# Side-chain recognition between a minibinder and a DUF3942 protein

The target is a DUF3942 family protein from Bacillus.

Target sequence: MSKLDQFIERAKAYVVTDVEEKALREKYKEVIMSTMQKIRDGLKQVEGYDYHVDAEETYSNLTLHDKKVVIMIDSVKNHITVYENSDIIDEIILKEGHLFSTKHEQIFTEDILVDYLNETFKGIIG

Starting minibinder: SMTPEEVRARIEEVLRALEETRIAIFNLVELNGYVNRFFPGAGGKRTAQEIKEAIEGLQDIFIDMRNERRILYAMLQ

Predicted complex (target, then binder):
Amino acid sequence: MSKLDQFIERAKAYVVTDVEEKALREKYKEVIMSTMQKIRDGLKQVEGYDYHVDAEETYSNLTLHDKKVVIMIDSVKNHITVYENSDIIDEIILKEGHLFSTKHEQIFTEDILVDYLNETFKGIIG
Amino acid sequence: SMTPEEVRARIEEVLRALEETRIAIFNLVELNGYVNRFFPGAGGKRTAQEIKEAIEGLQDIFIDMRNERRILYAMLQ
Repeated sequence: MSKLDQFIERAKAYVVTDVEEKALREKYKEVIMSTMQKIRDGLKQVEGYDYHVDAEETYSNLTLHDKKVVIMIDSVKNHITVYENSDIIDEIILKEGHLFSTKHEQIFTEDILVDYLNETFKGIIG
Repeated sequence: SMTPEEVRARIEEVLRALEETRIAIFNLVELNGYVNRFFPGAGGKRTAQEIKEAIEGLQDIFIDMRNERRILYAMLQ
């Protein structure tokens, strides 16, 4: 393989990865970040100190008392990983332009995210 | 140019670095949550902002290492 061929392969990998990562980040913002923003905005309306909300472009965190859900882009697999505390509870992939929950075998939506939050925090908020 | 053995060794290094980076990002997300909850003053907020910037920086480096992995696998074809 020539030096030029090696440069071209590196450039192609950069271009393809940029497109793939952009697509995953766009869907993360559209579905996950937007849901977390609603939670953050809702919780700001009340006075309280034993919680934290991150609603960021590549990672999210909802912590209530001693329980947390972390969601973040996992670049090892080019997936989105959902954590309950430190345990992985779902792997979300980009499938045909949509976020797809591998655990539920269906399109990942705000409602599925809320189901995870309700299950994780039921002992705290009911 | 690299031999196939050198390419395979570099792939293993990159895979290890990718996993270590993923773990580091997760730990920083948890630390950021802890700092925001327990240190809400100006110093804590500054620290939390630095942690967020580190998370974002590691995510970008992560992309670069994944690109290197793809190139290395292509070199073995």

Every structure and every effect on binding described here is a computational prediction, not a measurement.

## The central stretch of helix 1

In round 1 the binder carries E30G, and the modelled complex appears about as stable as with the parent sequence, meaning the best design so far. Binder Glu30 lies against target Lys68 and forms a salt bridge with it, whereas glycine keeps no lasting contact. Other binder residues may compensate, since Arg22 now pairs with target Asp74 and Phe26 reaches target Lys68. The mutation is not kept.

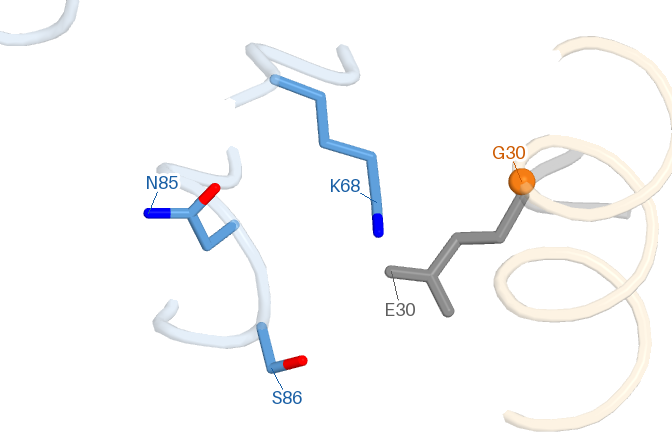
E30G near target Lys68, Asn85 and Ser86, with the old side chain gray, the new one orange and target residues blue. In every panel, a dashed line is a polar contact in that particular model; some don't hold up in repeat predictions, and the text doesn't count them.

Round 2 tests R37Q, which rates as neutral for predicted binding. Binder Arg37 forms a salt bridge with target Asp50, rests on Tyr51, His52 and Thr63, and hydrogen-bonds to the His65 backbone. Glutamine keeps that backbone bond and meets Asp50 with a hydrogen bond, suggesting that a polar donor can serve here without a charge. The parent sequence retains arginine.

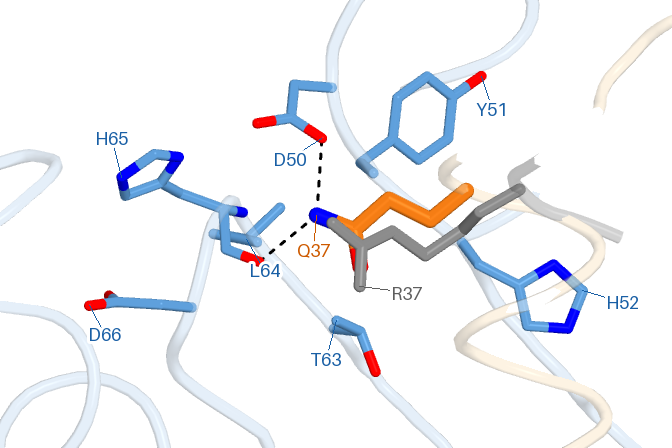
R37Q among target Asp50, Tyr51, His52, Thr63 and His65.

In round 3, V29M is predicted to make a poorer binder than the parent sequence. Binder Val29 sits against target Tyr59, Asn61 and Val70. The methionine variant cannot be placed reliably on the target, so no new contacts explain the result, although the longer side chain may need more room than the site offers. Valine stays.

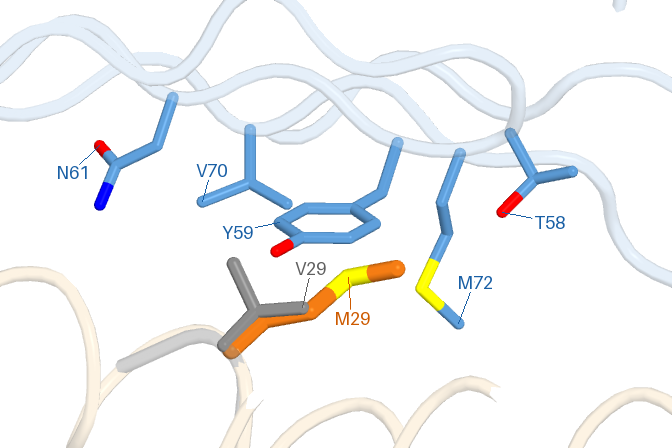
V29M laid onto the parent sequence's pose, beside target Tyr59, Asn61, Val70 and Met72.

## Helix 2 and its neighbours on helix 1

Round 4 introduces F62Q, and computed affinity for the target is far higher than that of the parent sequence. Binder Phe62, on helix 2, leans on the target loop residues Ser75 and Val76. Glutamine preserves this packing and adds a hydrogen bond to the Ser75 backbone, which a phenyl ring cannot supply.

Nearby, binder Gln59 gains a hydrogen bond to target Thr58. Binder Arg66 gives up its bond to target Asn78 but gains a salt bridge with Glu20 and contact with Val76. The benefit probably combines a better match to the loop's polar backbone with these adjustments. F62Q is carried forward.

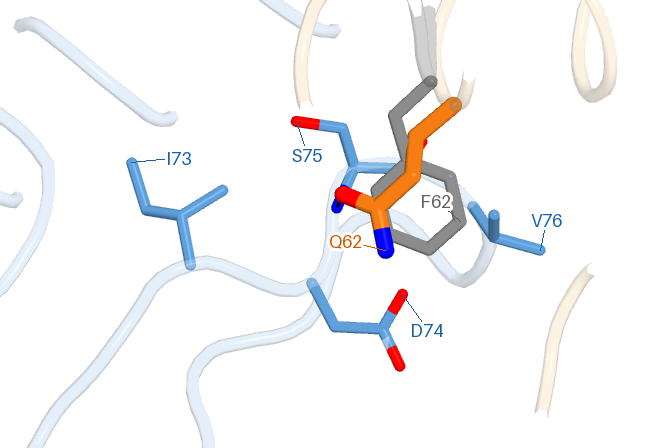
F62Q beside target Asp74, Ser75 and Val76.

With E30Q+I55V in round 5, the predicted complex appears far less stable than with the parent sequence. On helix 1, binder Gln30 still touches target Lys68 but cannot form the salt bridge. On helix 2, binder Val55 still meets target Tyr59, with less hydrocarbon than isoleucine offers. Glycine at position 30 is tolerated in round 1, which casts some suspicion on I55V, but the parent sequence has since changed and neither mutation is tested alone. Both are dropped.

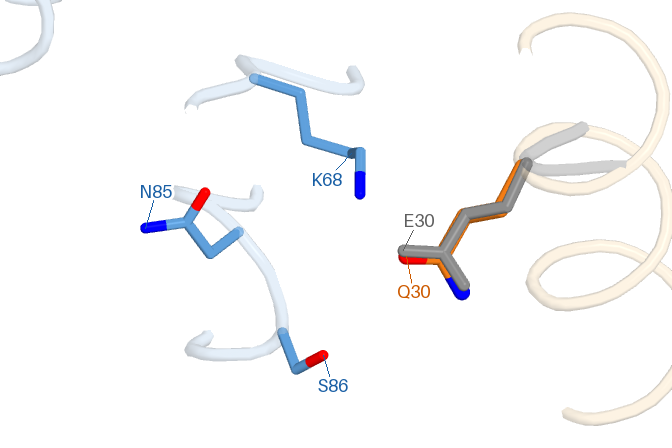
E30Q, one mutation of the pair, near target Lys68, Asn85 and Ser86.

Round 6 pairs Q59S+N67Q on helix 2, a losing combination for predicted binding. Binder Ser59 only grazes target Arg25 and Thr58, without glutamine's hydrogen bond to Thr58. Binder Gln67 lies against target Tyr14 and Thr17 but lacks asparagine's bond to the Tyr14 backbone. The bond from binder Gln62 to target Ser75 also disappears. Hydrogen bonds demand precise distances, so the altered side-chain lengths may matter, though their separate effects are unknown. Neither mutation is retained.

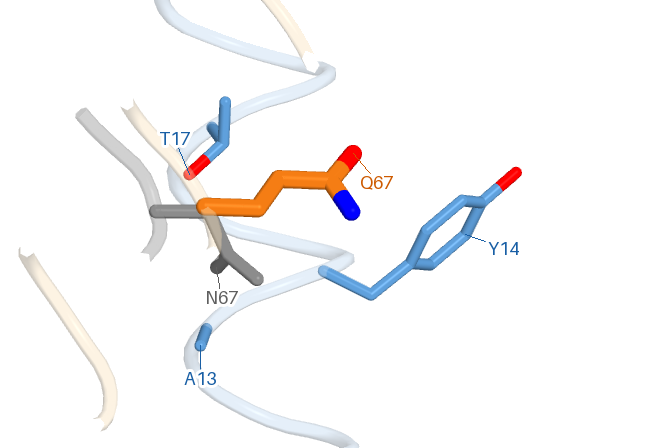
N67Q alongside target Ala13, Tyr14 and Thr17.

In round 7, K52R+I71G is predicted to leave the binder far poorer than the parent sequence. Binder Lys52 forms a salt bridge with target Glu56, which arginine merely brushes. Farther along helix 2, binder Ile71 covers target Arg10 and Ala13, while glycine makes no steady contact and may also loosen the helix. Between these sites, binder Gln62 loses its bond to target Ser75 and its contact with Val76, and binder Arg66 loses its salt bridge to target Glu20. The damage cannot be assigned to either mutation, and both are discarded.

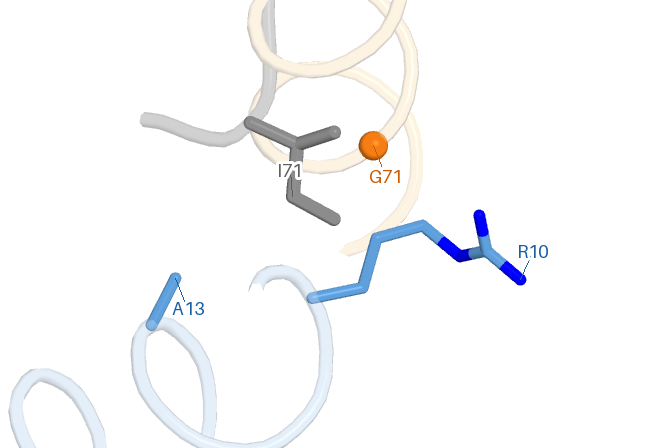
I71G opposite target Arg10 and Ala13.

For V29F in round 8, modelled affinity is far lower than for the parent sequence. Binder Val29 here nestles against target Tyr59 and Val70, but the phenylalanine variant yields no dependable arrangement to compare. Together with V29M, this suggests a tight space that excludes larger side chains, even hydrophobic ones. Valine is again retained.

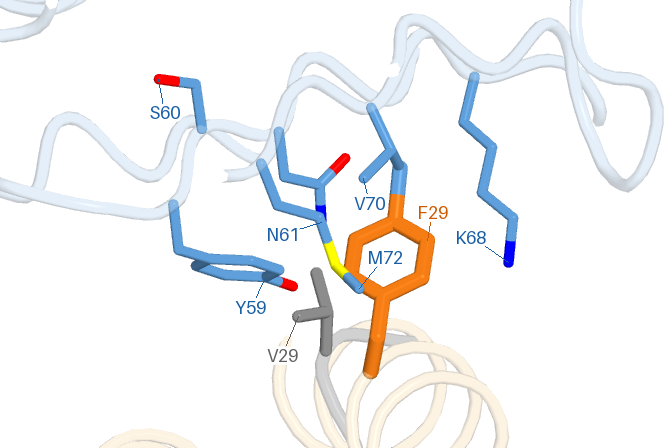
V29F with target Tyr59, Asn61, Lys68, Val70 and Met72.

## Around target Val76 and Tyr59

Carrying E30Q+R69L in round 9, the modelled complex appears less stable than with the parent sequence. Binder Gln30 again touches target Lys68 without a salt bridge. Binder Arg69, on helix 2, contacts target Val76 and hydrogen-bonds to its backbone, whereas leucine finds no steady partner. Binder Phe26 also slips off target Ser86, and binder Ile71 off target Arg10. Either lost polar interaction could contribute, and the pair is set aside.

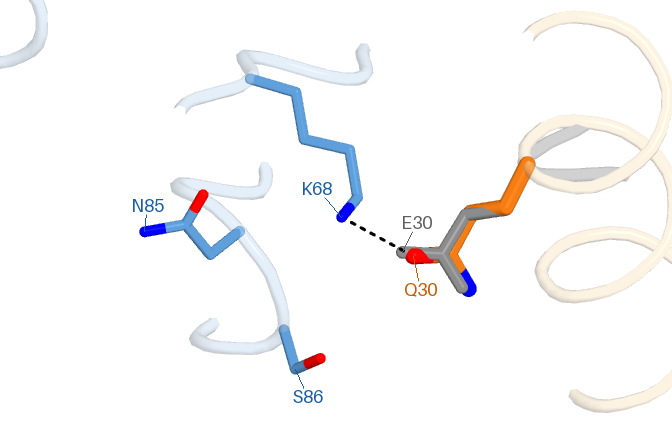
The E30Q site of E30Q+R69L, with target Lys68, Asn85 and Ser86.

Round 10 tests L18A on helix 1, a winner by a wide margin for predicted binding. Leucine and alanine both touch target Val76, so the local contact explains little. The visible change is at binder Arg66, which gains hydrogen bonds to the backbone of target Val76 and Lys77, as well as contact with Thr17. A smaller residue at position 18 plausibly lets this target loop settle more favorably against helix 2. L18A joins the parent sequence.

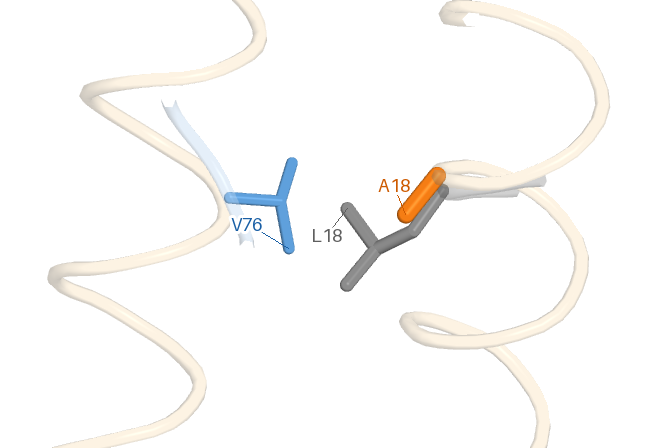
L18A next to target Val76.

In round 11, N32Y+R69L is predicted to give a better binder than the parent sequence. Binder Asn32, on helix 1, scarcely reaches target Asp54 and Tyr59. Tyrosine spans the gap, lying against Asp54, Glu56 and Tyr59 and hydrogen-bonding to Glu56. Binder Asn36 also gains a bond to target Asp54, although binder Val29 and Arg37 shed some packing.

Binder Leu69 forfeits arginine's bond to the target Val76 backbone. The contacts therefore point to tyrosine as the likelier source of the gain, but no variant isolates it. Both mutations are carried forward.

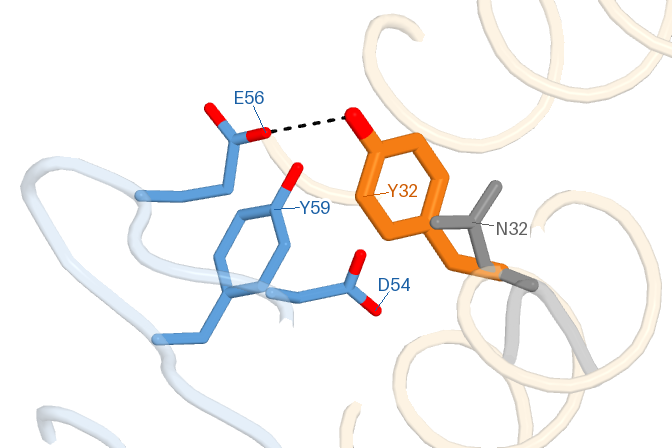
N32Y facing target Asp54, Glu56 and Tyr59.

## Helix 1 along the target's strands

Round 12 introduces R22M, and computed affinity is similar to that of the parent sequence. Binder Arg22 hydrogen-bonds to target Tyr83, while methionine instead rests on target Met72 and Asp74. The new packing seems to offset the lost bond, and the mutation is not adopted.

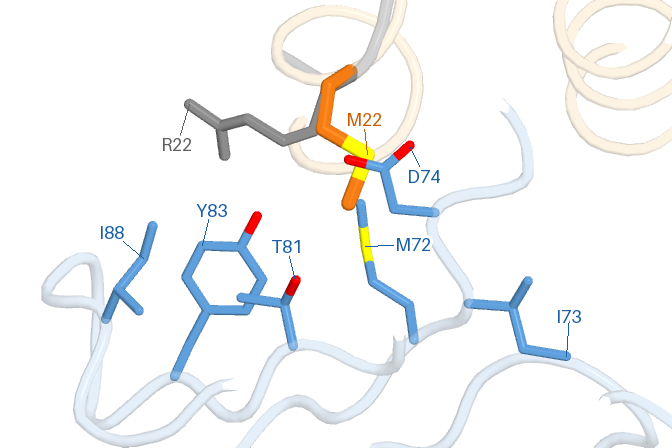
R22M near target Met72, Asp74 and Tyr83.

With F26W in round 13, the predicted complex appears about as stable as with the parent sequence. Binder Phe26 occupies a patch formed by target Val70, Met72, Tyr83 and Ser86. Tryptophan covers the same patch and adds a hydrogen bond to the target Asn85 backbone. The contacts do not explain why this brings no gain, although a new bond may only repay the cost of displacing water. Phenylalanine stays.

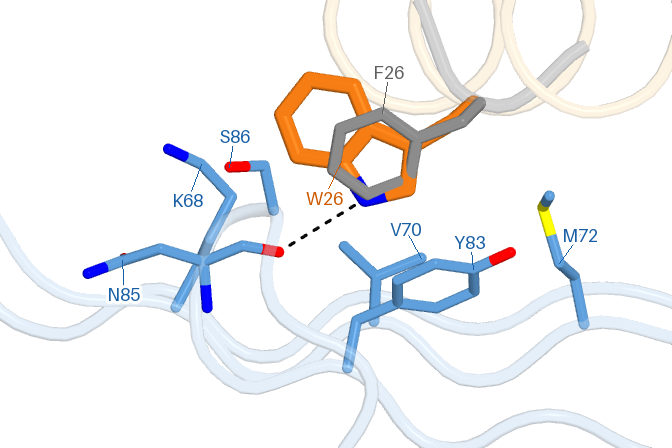
F26W among target Val70, Met72, Tyr83, Asn85 and Ser86.

Round 14 tests N36L, which counts as neutral for modelled binding. Binder Asn36 hydrogen-bonds to target Asp54, and leucine exchanges that bond for contact with target His52. The position apparently accepts either polar or nonpolar interactions. The parent sequence is unchanged.

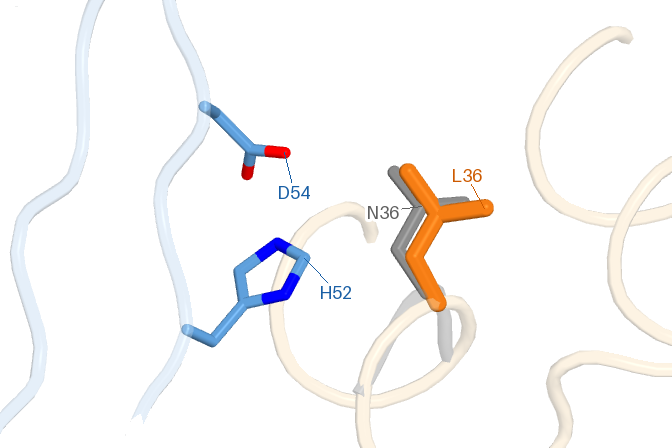
N36L beside target His52 and Asp54.

In round 15, R22F is predicted to leave binding about level with the parent sequence. Phenylalanine replaces the hydrogen bond to target Tyr83 with packing against target Met72, Asp74 and Thr81. Binder Gln62 gains a bond to target Asp74, while binder Phe26 loses touch with target Ser86. As with methionine, the gains and losses seem to balance, and arginine is kept.

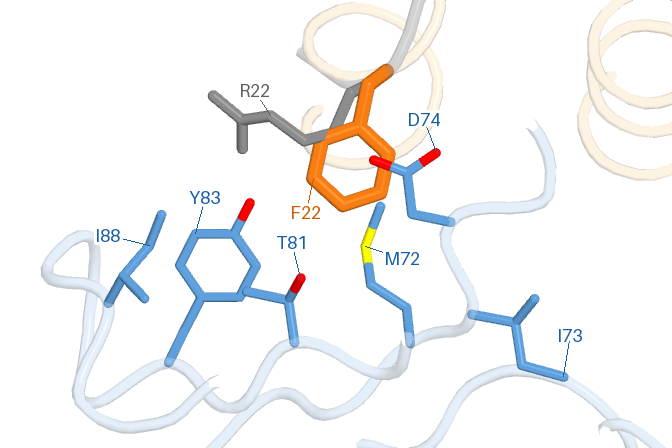
R22F with target Met72, Asp74, Thr81 and Tyr83.

For N36K in round 16, expected affinity is similar to that of the parent sequence. In place of asparagine's hydrogen bond, binder Lys36 forms salt bridges with target Asp54 and Glu56 and lies against His52. The charges are complementary, but their attraction may be offset by stripping water from them and restraining a flexible side chain. Asparagine remains.

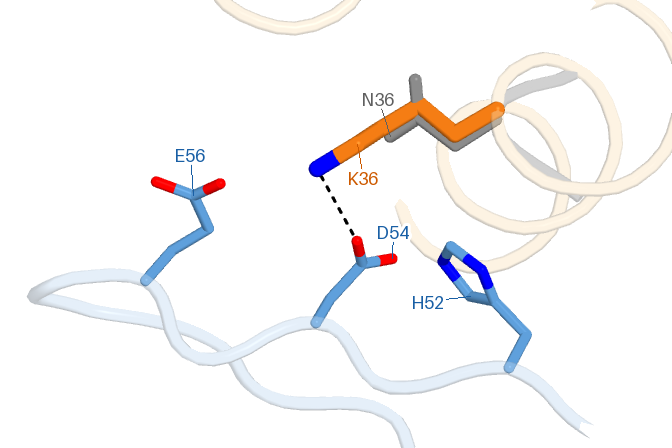
N36K near target His52, Asp54 and Glu56.

## The interface as a whole

The best design overall carries L18A+N32Y+F62Q+R69L. It is predicted to bind far better than the starting minibinder, and its interface is modelled with confidence.

Final sequence: SMTPEEVRARIEEVLRAAEETRIAIFNLVELYGYVNRFFPGAGGKRTAQEIKEAIEGLQDIQIDMRNELRILYAMLQ

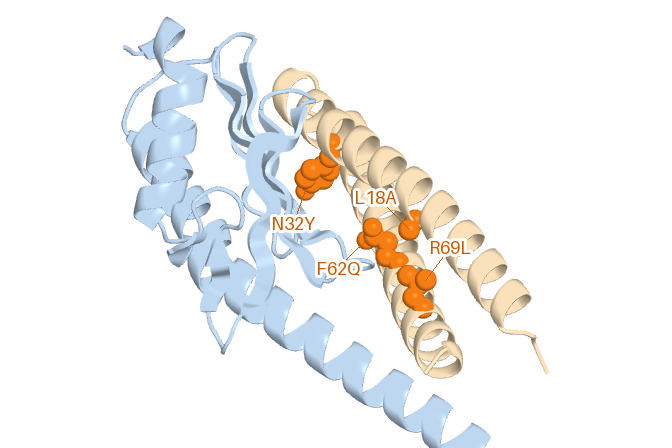
The whole final complex, with the target pale blue, the binder pale orange and side chains that differ from the start shown as orange spheres.

The predictions favor a binder that offers hydrogen bonds to the backbone of the target loop from Ser75 to Lys77. Binder Gln62 and Arg66 supply them, accompanied by a small Ala18 beside target Val76. Near target Tyr59, the favored binder has a compact Val29, with Ile55 and a long, hydrogen-bonding Tyr32, though the evidence for those two comes from paired mutations.

Paired mutations likewise support keeping the rest of helix 2's contacts: a positive Lys52 for target Glu56, the amides Gln59 and Asn67 for target Thr58 and the Tyr14 backbone, and a hydrophobic Ile71 against target Arg10 and Ala13.

Other binder positions allow more choice. Position 26 accepts either aromatic residue tried, position 37 accepts arginine or glutamine, and positions 22 and 36 take both polar and hydrophobic side chains. Extra contacts at these sites need not raise predicted affinity. Binder Glu30 is a cautious choice opposite target Lys68, since glycine is tolerated but both pairs containing glutamine fare worse.

The predictions argue against enlarging binder position 29, and against leucine at 18 or phenylalanine at 62, where the target's loop appears better served by less bulk and a polar partner for its backbone.